Biochemist: How does a nanobody grip a mostly greasy patch of loops, helices and strands, with an arginine among its leucines and prolines? The target is a DUF2334 domain-containing protein from Pseudomonadota.

Target sequence: MSAPPPPDNPRAGGPIVSIHDVMPHTLERVGHLLGLTAPLGPVDLLVVPGLDWQPPHIATLKGWQQAGHRLAGHGWTHKARHIKRPYHRLHSLLVSRDVAEHLALDADGIIELMNRCHGWFAAHDLAPPDLYVPPAWALGPLPRHRLNETPFQRVEVLAGVIDTTCGHLTPSPVIGFEADTPLRALTLKTLNSLQLNWARITNRPWRLAIHPDDHTLKLAPNLHTTLERARPGATESKGALPP

Starting nanobody: QVQLQESGGGLVQAGGSLTLSCAVSGLTFSLDAMGWFRQAPGKEREFVAAIIWSIGNTYYTDSVKGRFTISRDNAKNTVFLQMNSLKPEDTAVYYCAAVSIVLAVFIDEPESYAYWGQGTQVTVSS

In silico complex, binder last:
Amino acid sequence: MSAPPPPDNPRAGGPIVSIHDVMPHTLERVGHLLGLTAPLGPVDLLVVPGLDWQPPHIATLKGWQQAGHRLAGHGWTHKARHIKRPYHRLHSLLVSRDVAEHLALDADGIIELMNRCHGWFAAHDLAPPDLYVPPAWALGPLPRHRLNETPFQRVEVLAGVIDTTCGHLTPSPVIGFEADTPLRALTLKTLNSLQLNWARITNRPWRLAIHPDDHTLKLAPNLHTTLERARPGATESKGALPP
Amino acid sequence: QVQLQESGGGLVQAGGSLTLSCAVSGLTFSLDAMGWFRQAPGKEREFVAAIIWSIGNTYYTDSVKGRFTISRDNAKNTVFLQMNSLKPEDTAVYYCAAVSIVLAVFIDEPESYAYWGQGTQVTVSS
Repeated sequence: MSAPPPPDNPRAGGPIVSIHDVMPHTLERVGHLLGLTAPLGPVDLLVVPGLDWQPPHIATLKGWQQAGHRLAGHGWTHKARHIKRPYHRLHSLLVSRDVAEHLALDADGIIELMNRCHGWFAAHDLAPPDLYVPPAWALGPLPRHRLNETPFQRVEVLAGVIDTTCGHLTPSPVIGFEADTPLRALTLKTLNSLQLNWARITNRPWRLAIHPDDHTLKLAPNLHTTLERARPGATESKGALPP
Repeated sequence: QVQLQESGGGLVQAGGSLTLSCAVSGLTFSLDAMGWFRQAPGKEREFVAAIIWSIGNTYYTDSVKGRFTISRDNAKNTVFLQMNSLKPEDTAVYYCAAVSIVLAVFIDEPESYAYWGQGTQVTVSS
């Protein structure tokens, strides 16, 4: 007996929420975030498998999956080798280069990592995910024609979502809040504003990407405002402004 | 504003060598995927080589593996393409390209690159 695949068509013009860095030591914070995002419906939970998962942690993931949330693959350890590039530390305006796990690998290594990530779910009696999000959205040097060698059906990068069977990228905005420096915060705030305007005008779904510690970072107020504005019915209340 | 300028092209006999340079100037702090592409007359622009500066990893199309070497001078923001054992089939305009790796979906595709040089002609005579 097989269940039908979940719909891949979330509500138009609204967010598809993801919570990154789902790890044994982040589960309590992820649970809190799920309370905050509940008005927005089920979310994508980006699981990092190559860590010390114990049976109670797996039971938590199973419970969230049974509640309608979707598990997705998110690297193996979510750690990059130490990269000595002081010159490049100023280049990481959107994401941290220290956690871009794929950048230390060649194409064969990336495919092996993705296969290992995918296999972990079945080994723990979790439904295998169809979605993979590379750490830091950085796919690395994996050519388009080799994506069909990976076990996932979809890969999300900052530019959008790639169908791995044909390599087609569907553009989709990604809104993020992981800003630990003032320069990164300014850059993300500006980019978020532009992408939200584009999504509103085009009535396209958009990714609302949350990391467990975003509430402690410089864009925490923007995260809370964005969640409040994205609630079903919030736009109608505010859109009834007098002429 | 980022500017890329290629140099080092020219005419060379088959079996010979050339070194192409690509100087990168302007606001470069987010650029860390750099590549060489080439376009022969009547053909599409094709991938030759790429380097990811932060880790030093290099990638080559099959037809140039073992003959071409991409490298970068970190102090000068210059990317090089050492071309050895040149063949008439290597005749093309060679372009340097750059992008932030987090924005580059497929490093072997021209569409992934945000910044391009003007190109330098390489002609390999038989």

Structural biologist: It has to bury nonpolar surface while accommodating that charge. All structures and outcomes here are computed, and none has been measured. Numbering is sequential along each chain, with no antibody scheme. Mutated residues are the binder's, and the partners I name are the target's.

Biochemist: Take S to T at position 30, S to G at 54, N to Q at 57 and L to A at 103.

Structural biologist: In CDR1, S30 has no lasting partner. In CDR2, S54 grazes I83 and R85, and N57 grazes L103, A104 and L105. The binder's own L103, in CDR3, brushes L94 and L158. Predicted affinity is far lower, with no reliable pose. Such light contacts don't explain the loss.

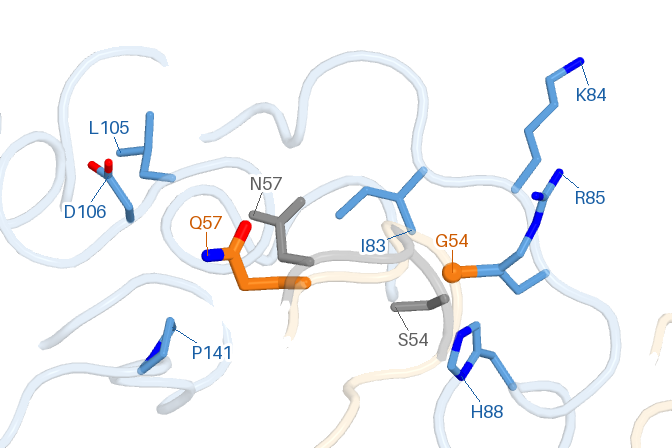
S to G at 54 and N to Q at 57 near target I83, R85 and L105, with old side chains gray, new ones orange and target residues blue. Only one of the repeated predictions is pictured each time, with dashes for its possible hydrogen bonds; some don't hold up in repeat predictions, and the text doesn't count them.

Biochemist: What about S to D at position 54, I to F at 55 and V to L at 102?

Structural biologist: S54 skims I83 and R85, I55 rests on target L103, and V102 on L158. The modelled interface improves, making this the working design. The binder shifts: D54 meets Y87, F55 spans I83 and L103, and L102 keeps L158, while binder F29 leaves L93. The larger nonpolar side chains may bury more surface.

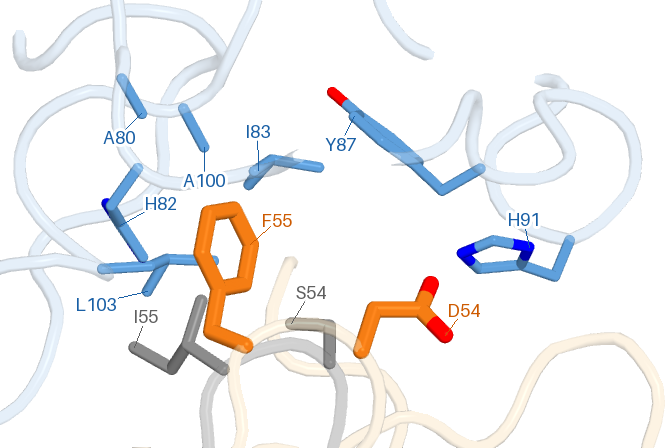
I to F at 55 and S to D at 54, with target I83, Y87 and L103.

Biochemist: And F to P at position 29, D to E at 32 and N to W at 57?

Structural biologist: F29 brushes L90 and D32 brushes H91, while N57 now hydrogen-bonds to the target's L103 backbone. These mutations are expected to reduce affinity sharply, and no dependable pose emerges. Tryptophan may forfeit that bond, or proline may distort CDR1.

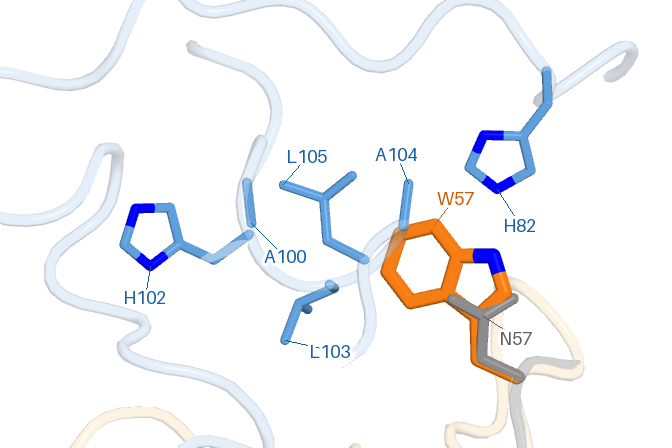
N to W at 57, overlaid on the earlier pose, near target L103 and A104.

Biochemist: Suppose F to Y at position 29, L to V at 102 and F to E at 106?

Structural biologist: F29 grazes L90, L102 lies against L158, and F106, in CDR3, nestles among L139, P143, R144, L147 and I162. The modelled interaction gets much weaker, leaving placement uncertain. Even beside an arginine, a carboxylate probably suits this greasy pocket poorly.

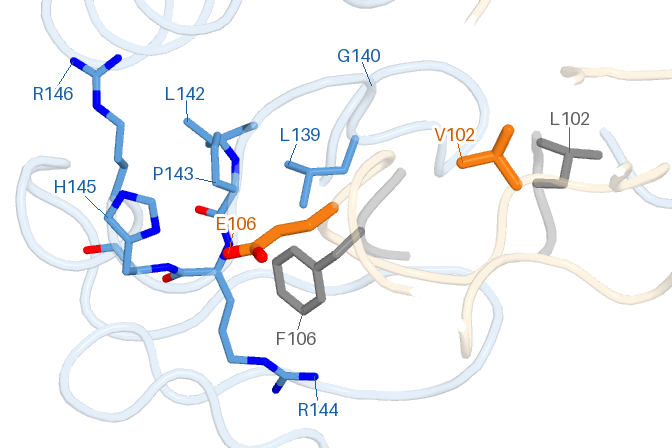
F to E at 106 and L to V at 102, overlaid on the earlier pose, with target L139, P143 and R144.

Biochemist: How about F to V at position 55, I to L at 101, L to V at 102 and L to G at 103?

Structural biologist: F55 covers I83 and shares target L103 with I101. L102 presses on L158, which binder L103 only skims. The modelled interface deteriorates severely, with no trustworthy pose. Three side chains shrink, and glycine may loosen CDR3.

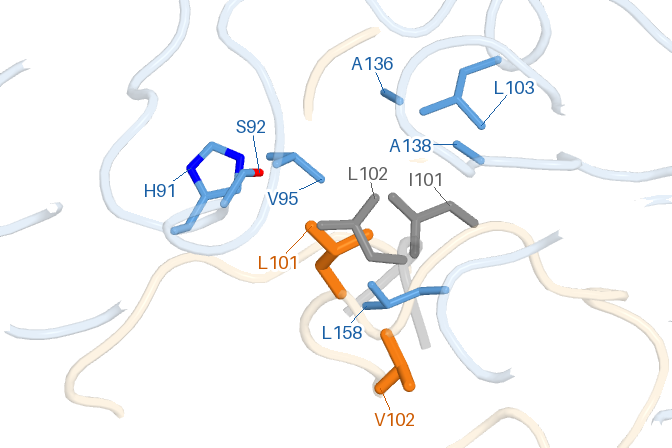
L to V at 102 and I to L at 101, overlaid on the earlier pose, near target L103 and L158.

Biochemist: Consider M to I at position 34, S to N at 100, I to F at 107 and Y to W at 113.

Structural biologist: Only I107 has a steady partner, P141. Predicted affinity is higher, so all four enter the working design. The pose moves, yet none of the new residues holds a steady contact. The contacts offer no explanation, though loop shape might matter.

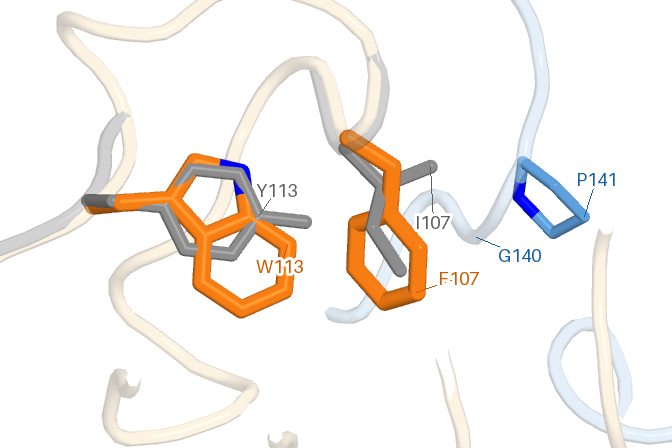
I to F at 107 and Y to W at 113, with target G140 and P141.

Biochemist: What happens with I to L at position 52, L to V at 102 and F to L at 106?

Structural biologist: I52 grazes target L103, L102 sits on L158, and F106 fills its pocket. Predicted affinity is much lower, and the binder finds no convincing placement. Leucine keeps the greasiness at 106, so the ring's shape may matter too.

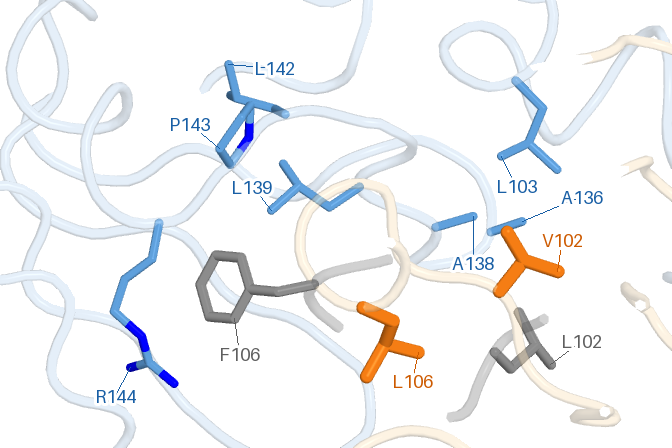
F to L at 106 and L to V at 102, overlaid on the earlier pose, with target A138, L139 and P143.

Biochemist: And I to F at position 52, Y to W at 59 and E to Q at 109?

Structural biologist: I52 skims target L103. Y59 hydrogen-bonds to that leucine's backbone and leans on P141, while E109 forms a salt bridge with R144. The modelled interaction gets far weaker. In a shifted pose, F52 brushes P141, W59 keeps P141 without the hydrogen bond, and Q109 merely rests against R144. Losing both polar links plausibly outweighs a new bond from binder D108 to the R144 backbone.

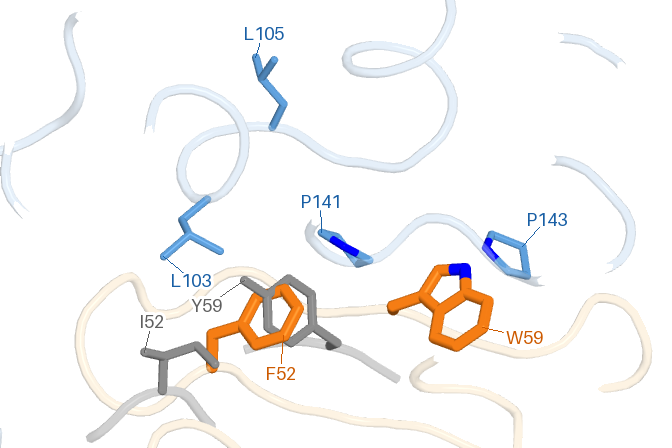
Y to W at 59 and I to F at 52, near target L103 and P141.

Biochemist: Now A to L at position 33, F to L at 55 and I to V at 101?

Structural biologist: A33 has no stable partner, while F55 and I101 both contact target L103. This mutant is expected to enhance affinity and becomes the working design. L33 makes no steady contact, L55 only grazes L103, and V101 retains it. The binder resettles, bringing I52 against L103 and F107 against G140, so smaller side chains may allow closer seating.

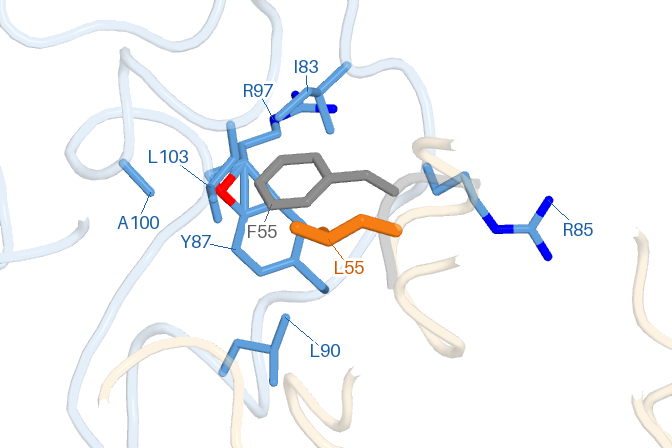
F to L at 55, with target I83 and L103.

Biochemist: What of D to S at position 54, V to I at 101, L to V at 102 and F to I at 107?

Structural biologist: D54 has no steady partner now, V101 contacts target L103, L102 skims A136, A138 and L158, and F107 covers G140 and P141. The modelled interface deteriorates. After a shift, S54 brushes Y87, I101 keeps L103 and V102 meets L158. I107 holds only P141, and losing G140 may contribute.

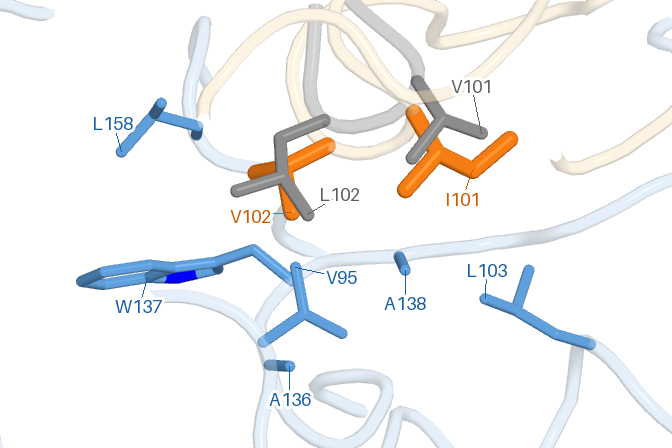
L to V at 102 and V to I at 101, near target L103 and L158.

Biochemist: Take L to Y at position 55, L to I at 102, F to W at 106 and E to K at 109.

Structural biologist: L55 grazes target L103, L102 grazes A136, A138 and L158, F106 occupies its pocket, and E109 pairs with R144. Predicted affinity is far lower, without a credible pose. Lysine would face a like charge, and tryptophan may crowd the pocket.

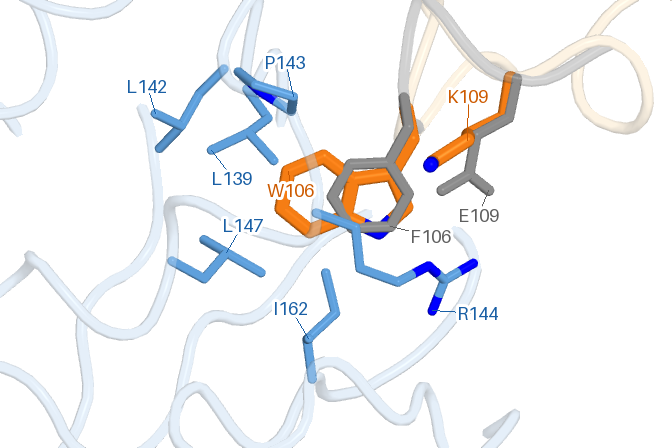
F to W at 106 and E to K at 109, overlaid on the earlier pose, with target R144, L147 and I162.

Biochemist: And L to P at position 102, F to H at 106, F to W at 107 and D to N at 108?

Structural biologist: L102 keeps its light contacts, F106 its pocket, and F107 its place over G140 and P141, while D108 brushes P143. The modelled interaction gets much weaker, and placement is unresolved. Histidine may be too polar for the pocket, and proline could bend CDR3.

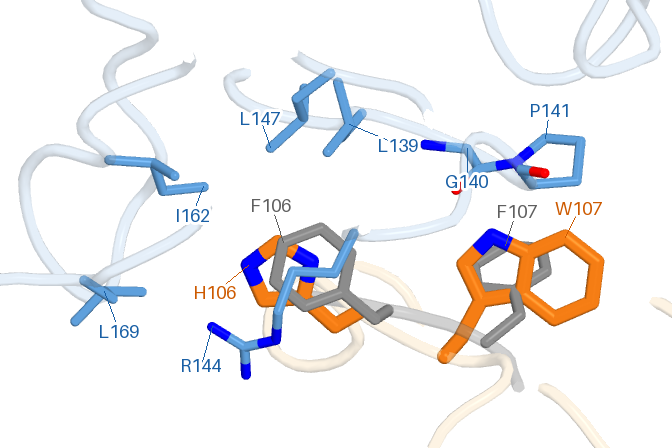
F to H at 106 and F to W at 107, overlaid on the earlier pose, near target G140, P141 and L147.

Biochemist: How about S to R at position 30, L to P at 103 and F to V at 107?

Structural biologist: S30 skims L93, binder L103 skims L158, and F107 lies across G140 and P141. A large reduction in affinity is expected. The pose shifts, with R30 brushing H91 and P103 still skimming L158. V107 trades G140 for P143, and binder F106 loses L139, suggesting a poorly seated CDR3.

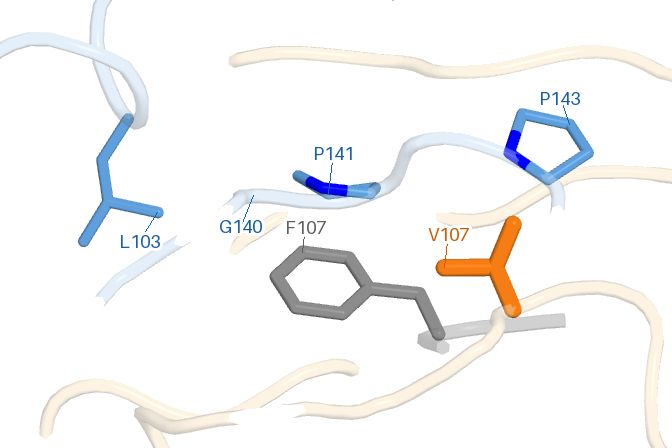
F to V at 107, with target G140, P141 and P143.

Biochemist: Suppose D to S at position 54, L to I at 55 and L to V at 102?

Structural biologist: D54 lacks a steady partner, L55 brushes target L103, and L102 brushes A136, A138 and L158. Predicted affinity is essentially unchanged, and the working design stays. With some movement, S54 meets K84, I55 grazes H82 and K84, and V102 contacts V95 and L158. Valine seems tolerable at 102, which points to its companion mutations in the earlier losses.

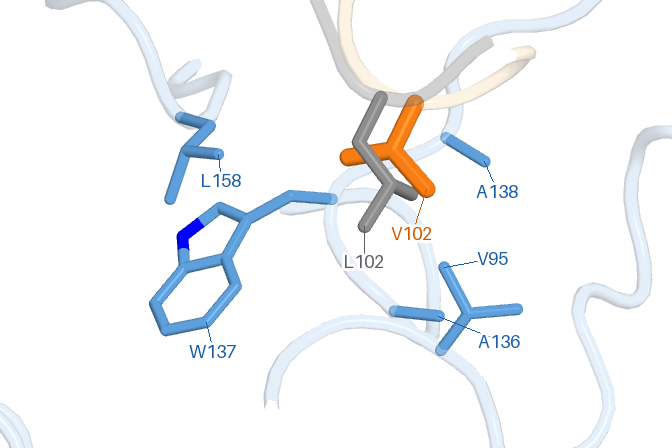
L to V at 102, near target V95 and L158.

Biochemist: What about L to F at position 55, V to Y at 105 and F to W at 107?

Structural biologist: L55 grazes target L103, V105 sits against V157 and L169, and F107 covers G140 and P141. The modelled interface deteriorates. F55 reaches I83 and L103, Y105 adds A159, and W107 keeps both partners, but binder F106 loses L139 as the pose shifts. Extra bulk may unseat that phenylalanine.

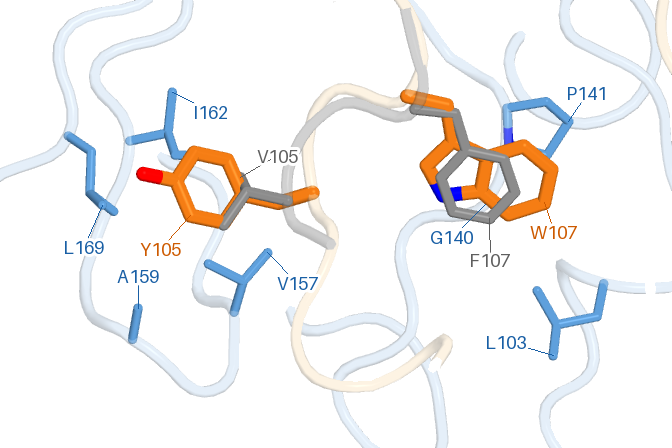
V to Y at 105 and F to W at 107, with target P141, V157 and L169.

Biochemist: Which design is best overall?

Structural biologist: The working design that gained L33, L55 and V101. Its modelled interface is confident, and its predicted affinity is far higher than the starting nanobody's.

Final nanobody: QVQLQESGGGLVQAGGSLTLSCAVSGLTFSLDLIGWFRQAPGKEREFVAAIIWDLGNTYYTDSVKGRFTISRDNAKNTVFLQMNSLKPEDTAVYYCAAVNVLLAVFFDEPESWAYWGQGTQVTVSS

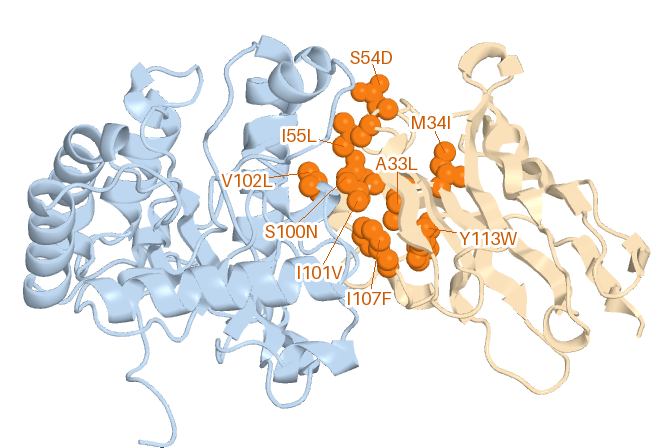
The final complex, target pale blue and binder pale orange, with side chains that differ from the start as orange spheres.

Biochemist: So what does this target want?

Structural biologist: The predictions favor phenylalanine at binder position 106, among target L139, P143, R144, L147 and I162. Beside it they favor a compact valine at 105 against V157 and L169, phenylalanine at 107 over G140 and P141, and an acid at 109 for R144. Target L103 wants aliphatic neighbors, the binder's I52 and V101, and backbone hydrogen bonds from N57 and Y59. Binder positions 54, 55 and 102 look more forgiving.

Mutations always came in groups, so individual credit remains an inference. Still, the predictions argue against replacing F106, removing the negative charge at 109, giving up those hydrogen bonds, or putting proline or very small residues into CDR3 around positions 102 and 103.